# Designing a nanobody against the antitoxin RelB

The target is the bacterial addiction module antitoxin RelB.

Target sequence: MYKIEYVESVQDDLLDISKSNKERIRRAIEKKLATNPIEFGQPLQYSLKGLRRLRVGDYRIIFQIEENKKVVLVVKIGHRKEVYG

Starting nanobody, numbered sequentially rather than by an antibody scheme: QVQLVESGGGLVQPGGSLRLSCVASGFTLSSYNVVAGGWFRQAPGKEREGLSLILGSNRGRTSYSDSVKGRFTISRDNAKNTVYLQMNSLKPEDTAVYYCVALRATRSGDRNYWGQGTQVTVSS

A model of the two together, with the target as the first chain:
Amino acid sequence: MYKIEYVESVQDDLLDISKSNKERIRRAIEKKLATNPIEFGQPLQYSLKGLRRLRVGDYRIIFQIEENKKVVLVVKIGHRKEVYG
Amino acid sequence: QVQLVESGGGLVQPGGSLRLSCVASGFTLSSYNVVAGGWFRQAPGKEREGLSLILGSNRGRTSYSDSVKGRFTISRDNAKNTVYLQMNSLKPEDTAVYYCVALRATRSGDRNYWGQGTQVTVSS
């Protein structure tokens, strides 16, 4: 089992997410990332080492595995169809 | 188009300081789709080395490689759309081309965007 930690900015990521989607995301993190983050997380393209993603509905969870500490660090939670200015 | 442009490199004596800047255009560094931003370097004949990253957005987590921890400080000015690397106590082994990087999670996938690099030379 991996301990789940969150980068502090994730609190801001969650502000615009509904309660039901937050719960769906939480369950996916606990079911998939706390148990088998390597299998369920896809490596991000190109070479920022250790960053991986998990999709949960329309949301993406970006995380890093600290294998020596058995920690999954959640870096970002966001909607996969984001629009840029 | 998406672009990162580094500046602030140059020649400096051992023990000196430099501040590198990386200005982003075509996207906003504080955008929720910016997963990480930071700095790498590459010395002649060596592989590109990660130095420091800000993971996440506004209250992101900073990380440093052991080789620069305590000497280098990463920061971000969202109003100027700029990431900085303050380099203190410079050593000859810090001589390298310094690259800015941003990882963006876009609709089509995740992409690393790199600047062209700025040369830092530490020599007496």

All structures and binding outcomes here are computed predictions, not laboratory measurements.

## 1. Arg59 to Lys

The starting nanobody is the first baseline. Its Arg59, in CDR2, rests against target Glu8 and forms a salt bridge with target Asp12. Mutation to Lys leaves the prediction about level. Lysine keeps the Glu8 contact but loses the bridge, which suggests that the bridge contributes little. The baseline keeps Arg59.

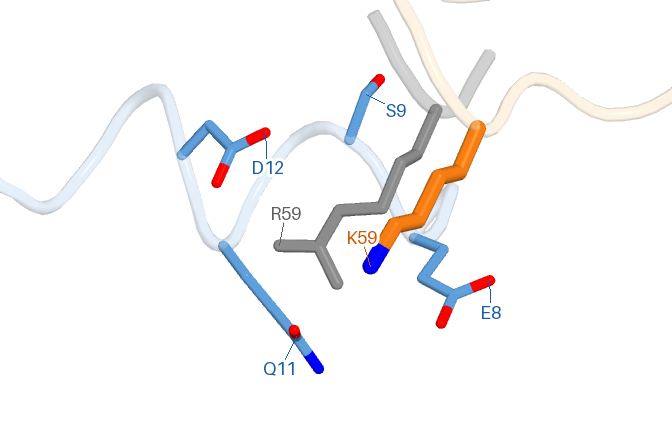
Arg59 to Lys near target Glu8 and Asp12, with the old side chain gray, the new one orange and target residues blue. Each close-up shows one of several predicted models, with close polar atoms joined by dashes; the text goes by what most predictions agree on, which may be fewer bonds.

## 2. Asn33 to Ser

Binder Asn33, in CDR1, lies against target Tyr84. With Ser here, the design comes out neither ahead nor behind, and Asn33 stays. The shorter side chain only grazes Tyr84, while binder Tyr32 gains a contact with target Asp13. Close packing at position 33 appears dispensable.

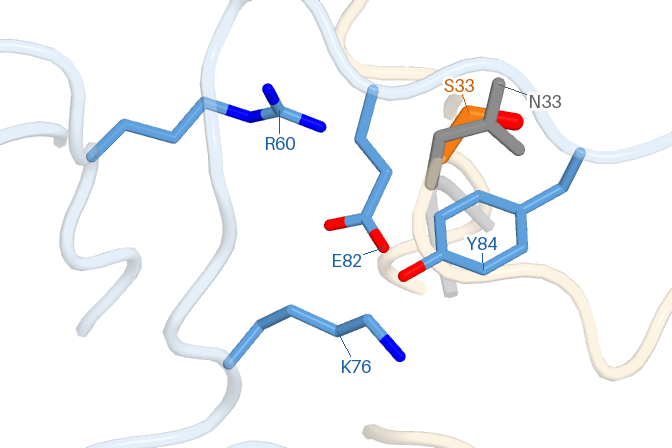
Asn33 to Ser, with target Lys76, Glu82 and Tyr84.

## 3. Arg59 to Pro

Proline removes the charge that pairs binder Arg59 with target Asp12 and restricts the backbone beside target Glu8. The prediction is essentially unchanged, so the baseline stands. Pro59 still meets Glu8, although the nanobody shifts and trades some CDR3 contacts. Position 59 does not seem to need a positive charge.

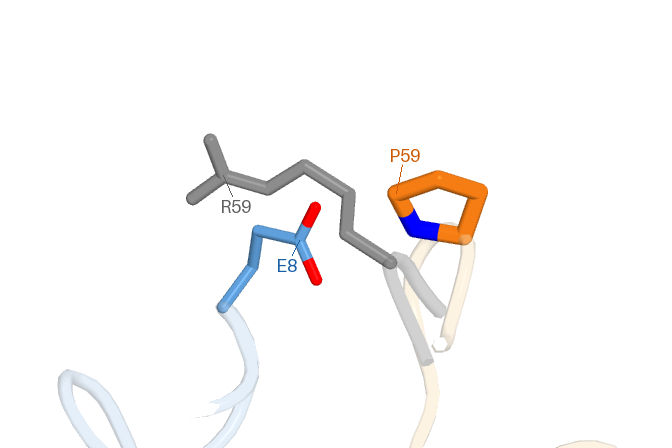
Arg59 to Pro beside target Glu8, with the old binder overlaid on the new pose.

## 4. Ser57 to Asp

In CDR2, Ser57 hydrogen bonds through its backbone to target Ser9. Mutation to Asp brings a predicted loss and is set aside. The design has no reliable pose from which to read contacts. One possibility is that the new carboxylate is repelled by nearby target Asp13.

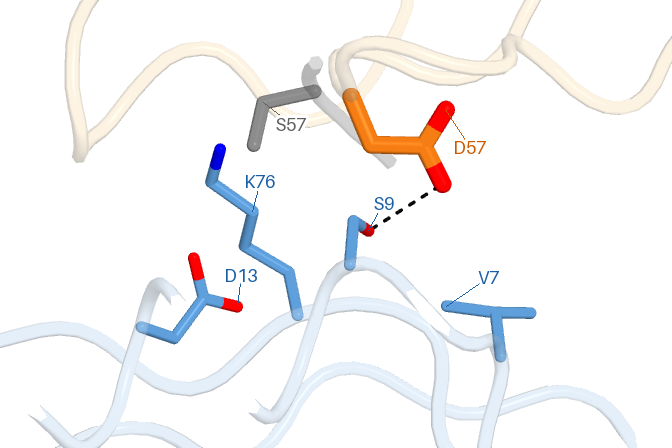
Ser57 to Asp, with target Ser9, Asp13 and Lys76.

## 5. Ala105 to Leu

Ala105, in CDR3, only brushes target Arg60 and Tyr84. The Leu design comes out ahead in the prediction and becomes the baseline. Leucine reaches target Ile62, Lys76 and Val83, and the backbone of binder Gly109 gains a hydrogen bond to Arg60. The larger side chain probably fills a hydrophobic space that a methyl group leaves open.

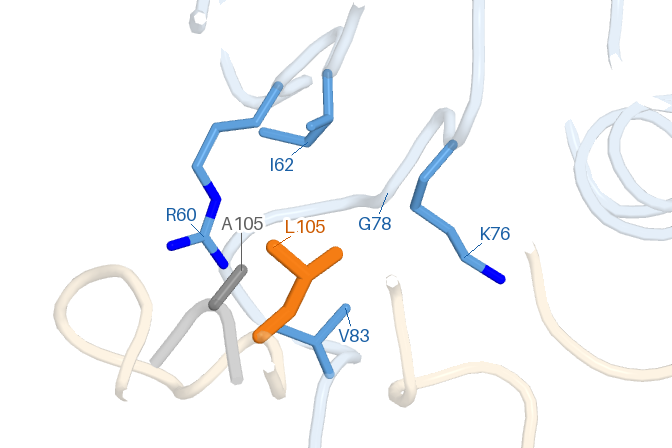
Ala105 to Leu among target Arg60, Ile62, Lys76 and Val83.

## 6. Gly109 to Asp

This mutation adds an acid at CDR3 Gly109, whose backbone bonds to target Arg60. The predicted result is a tie, and Gly109 is retained. Asp109 forms a salt bridge with target Arg53 in place of the backbone bond, and binder Asp110 pairs with Arg60. These exchanges may roughly cancel.

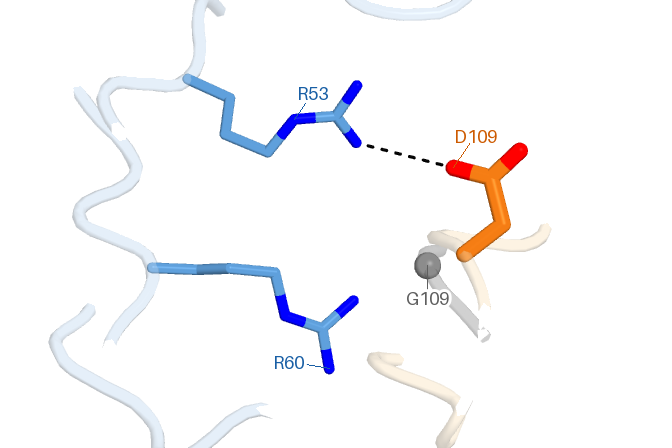
Gly109 to Asp, with target Arg53 and Arg60.

## 7. Gly60 to Asp

Gly60, in CDR2, makes only glancing contact with target Val7. With Asp, the design falls behind in the prediction and is dropped. Asp60 finds no steady partner. Despite new contacts elsewhere, binder Ser57 loses a hydrogen bond to target Lys76, and binder Arg59 and Arg61 lose their links to target Asp12 and Val7, respectively. The added side chain may disturb the loop.

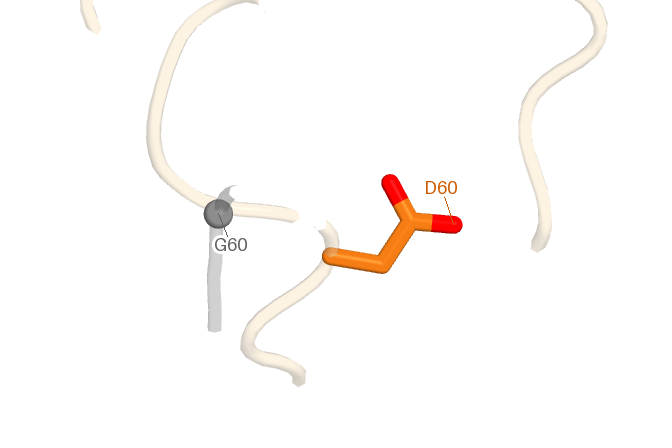
Gly60 to Asp, with the old binder overlaid on the new pose and no target residue close enough to draw.

## 8. Asn58 to Pro

CDR2 residue Asn58 lightly touches target Ser9 and Asp12. Proline gives a predicted loss, so Asn58 remains. Pro58 settles against target Glu8, but binder Ser57 loses its hydrogen bonds to target Ser9 and Lys76, and binder Arg59 parts from Asp12. The proline ring probably imposes a backbone shape that misplaces its neighbors.

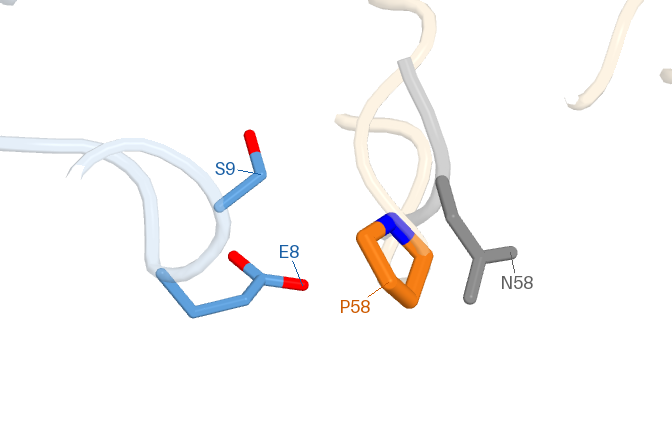
Asn58 to Pro near target Glu8 and Ser9, with the old binder overlaid on the new pose.

## 9. Gly60 to Lys

Lysine places a positive charge at binder Gly60, on the fringe of target Val7. This design comes out behind in the prediction and is not kept. Lys60 scarcely reaches target Glu8, and the links from binder Ser57 to target Lys76 and from binder Arg59 to target Asp12 again disappear. Since both charges do harm, the loop likely depends on glycine's small size or backbone freedom.

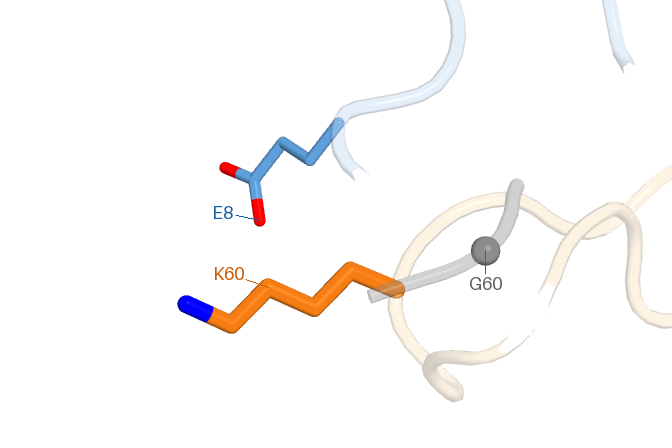
Gly60 to Lys near target Glu8, with the old binder overlaid on the new pose.

## 10. Arg61 to Met

In the baseline, CDR2 residue Arg61 forms a salt bridge with target Glu5, hydrogen bonds to the backbone of target Tyr6 and lies against target Val7 and Leu73. Mutation to Met produces a predicted loss, and Arg61 stays. Methionine preserves only the packing. The pose shifts, costing binder Tyr32 and Val35 contacts with target Lys76 and separating binder Phe40 from target Leu48. Contacts gained elsewhere apparently do not compensate.

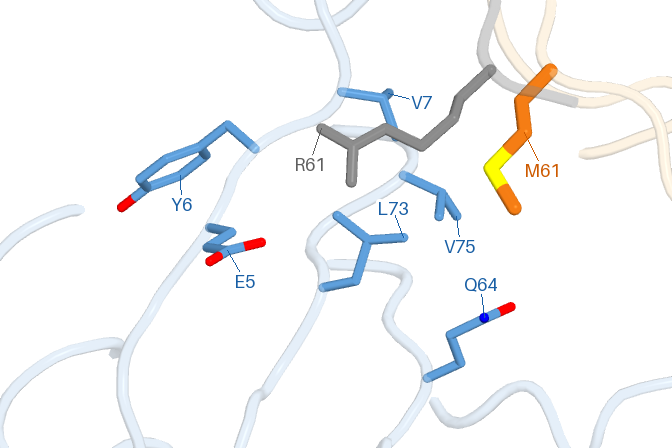
Arg61 to Met, with target Glu5, Tyr6, Val7 and Leu73.

## 11. Arg61 to Tyr

An aromatic ring now replaces binder Arg61, with its contacts to target Glu5, Tyr6, Val7 and Leu73. The prediction holds level, and the baseline is unchanged. Tyr61 lies against target Val7 and Val75. The pose shifts with losses like those seen for Met, but binder Tyr32 and Asn33 gain backbone hydrogen bonds with target His79, which may make up the difference.

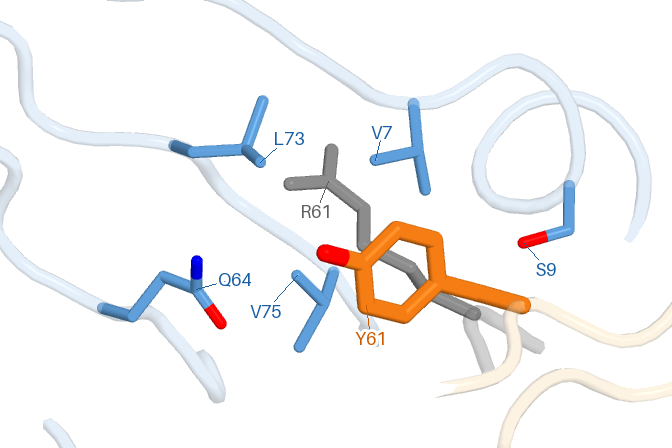
Arg61 to Tyr near target Val7, Leu73 and Val75, with the old binder overlaid on the new pose.

## 12. Asp110 to Glu

Asp110, in CDR3, touches target Leu44 and forms a salt bridge with target Arg53. Lengthening it to Glu yields a predicted gain, and this design is the new baseline. Glu110 bridges to both Arg53 and Arg60 of the target while packing against Leu44, Arg53 and Ile62. The extra methylene probably helps the carboxylate reach both arginines and adds nonpolar contact.

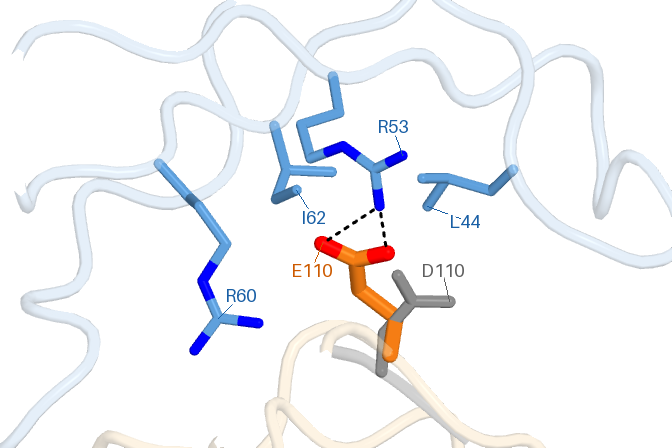
Asp110 to Glu among target Leu44, Arg53, Arg60 and Ile62.

## 13. Glu110 to Ile

Isoleucine puts a branched hydrocarbon where binder Glu110 pairs with target Arg53 and Arg60. The predicted loss is large, so Glu110 is kept. Ile110 still touches target Leu44 and Ile62, but both salt bridges vanish. Binder Gly109 also loses its bond to Arg60, and binder Leu105 its contact with Ile62. Packing alone seems a poor substitute for negative charge here.

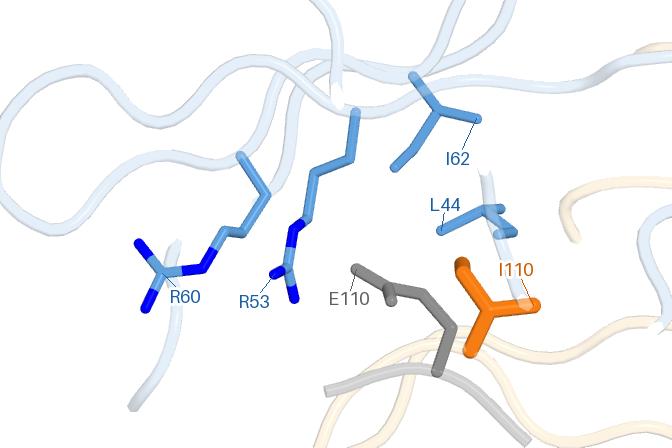
Glu110 to Ile among target Leu44, Arg53, Arg60 and Ile62.

## 14. Thr106 to Ile

CDR3 residue Thr106 uses its backbone to hydrogen bond with target Arg60. Mutation to Ile makes no clear difference to the prediction and is not carried forward. The bond survives, though binder Leu53 loses contact with target Lys49. A contact made through the backbone plausibly leaves some freedom in the side chain.

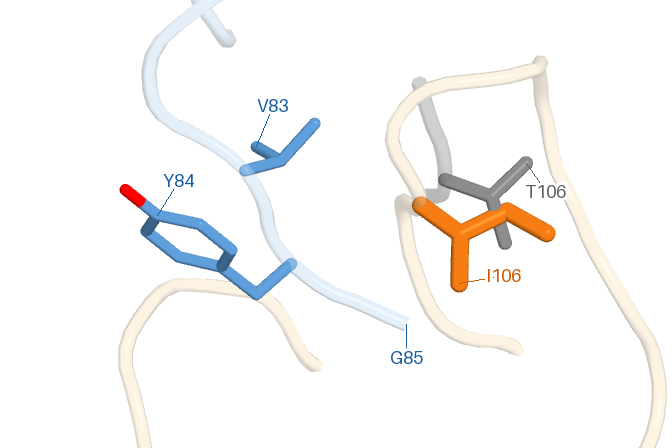
Thr106 to Ile beside target Val83, Tyr84 and Gly85.

## 15. Ser57 to Arg

Binder Ser57 has a backbone hydrogen bond to target Ser9 and a further hydrogen bond to target Lys76. The Arg design comes out ahead in the prediction and takes over as the baseline. Arg57 keeps the Ser9 bond and forms a salt bridge with target Asp13. That pairing appears to outweigh the lost Lys76 bond, the nearness of that lysine's positive charge and the loss of binder Arg59's bridge to target Asp12. It also fits the earlier result with Asp.

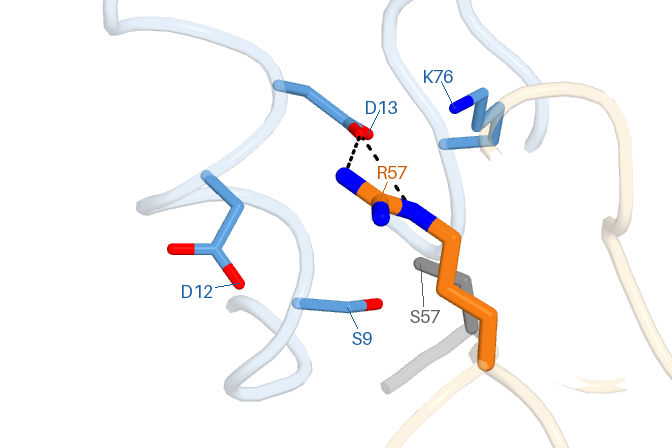
Ser57 to Arg, with target Ser9, Asp12, Asp13 and Lys76.

## 16. Arg57 to Gly

Glycine removes the side chain of binder Arg57, which pairs with target Asp13 and sits close to target Lys76. The design falls far behind in the prediction, and Arg57 is retained. Gly57 has no salt bridge and only skims target Ser9, while binder Tyr32 loses a hydrogen bond to the backbone of target His79. Added loop flexibility may compound these losses.

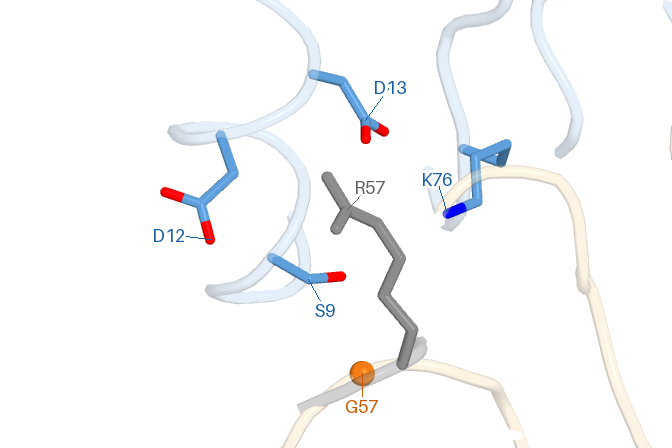
Arg57 to Gly, with target Ser9, Asp12, Asp13 and Lys76.

## 17. Leu105 to Tyr

Binder Leu105 sits among target Ile62, Lys76 and Val83. Mutation to Tyr results in a predicted loss, leaving Leu105 in place. Tyr105 touches more of the target, with hydrogen bonds to Arg60 and the backbone of Gly78 and His79. However, binder Tyr32 loses its links to target His79 and Val83, and binder Thr106 its bond to Arg60. The ring probably makes its contacts by crowding out its neighbors.

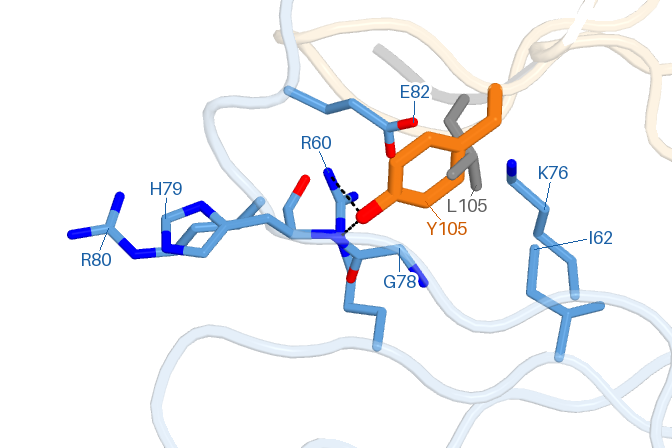
Leu105 to Tyr among target Arg60, Ile62, Lys76, Gly78 and His79.

## 18. Arg61 to Gln

In the current baseline, binder Arg61 pairs with target Glu5 and rests on target Leu73. The Gln design is predicted to do about equally well, and the baseline stands. Gln61 keeps only the Leu73 contact. As with Tyr, the salt bridge seems dispensable, so its absence alone does not explain the result with Met.

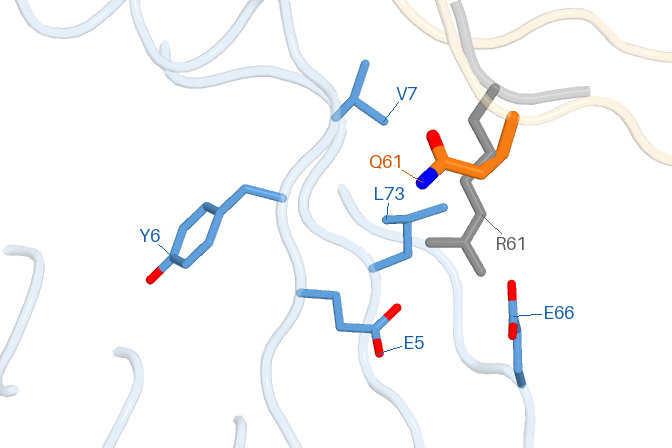
Arg61 to Gln, with target Glu5, Val7 and Leu73.

## What RelB wants from a binder

The best design carries Ser57 to Arg, Ala105 to Leu and Asp110 to Glu. It comes out far ahead of the starting nanobody in the prediction, with a confidently modelled interface.

Final sequence: QVQLVESGGGLVQPGGSLRLSCVASGFTLSSYNVVAGGWFRQAPGKEREGLSLILGRNRGRTSYSDSVKGRFTISRDNAKNTVYLQMNSLKPEDTAVYYCVALRLTRSGERNYWGQGTQVTVSS

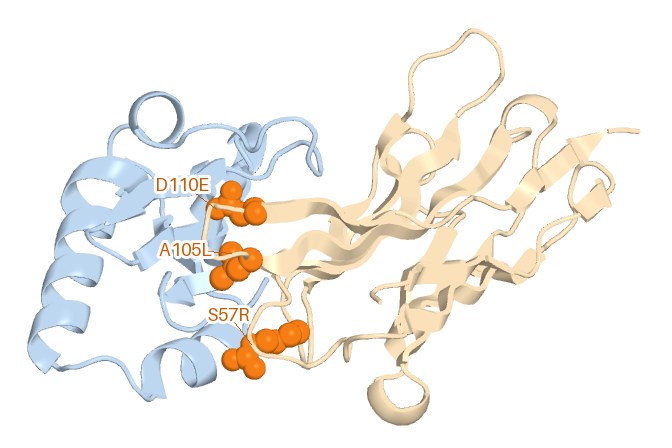
The final complex, with the target pale blue, the binder pale orange and side chains that differ from the start as orange spheres.

The predictions favor Glu at binder position 110 to reach target Arg53 and Arg60, Arg at 57 to pair with target Asp13, and a medium-sized hydrophobic residue, Leu, at 105 against target Ile62, Lys76 and Val83. In the model, binder Tyr32 also engages the target between Lys76 and Val83, while binder Phe40, Leu53, Val101 and Leu103 surround target Leu48, although no mutation tests these positions.

Binder positions 33, 59, 106 and 109 accept the mutations tried without predicted benefit, and 61 accepts Tyr or Gln. The predictions most strongly disfavor losing the charge pairs through Ile at 110 or Gly at 57. They also count against Asp at 57, Pro at 58, a charged residue in place of Gly60, Met at 61 and the bulk of Tyr at 105.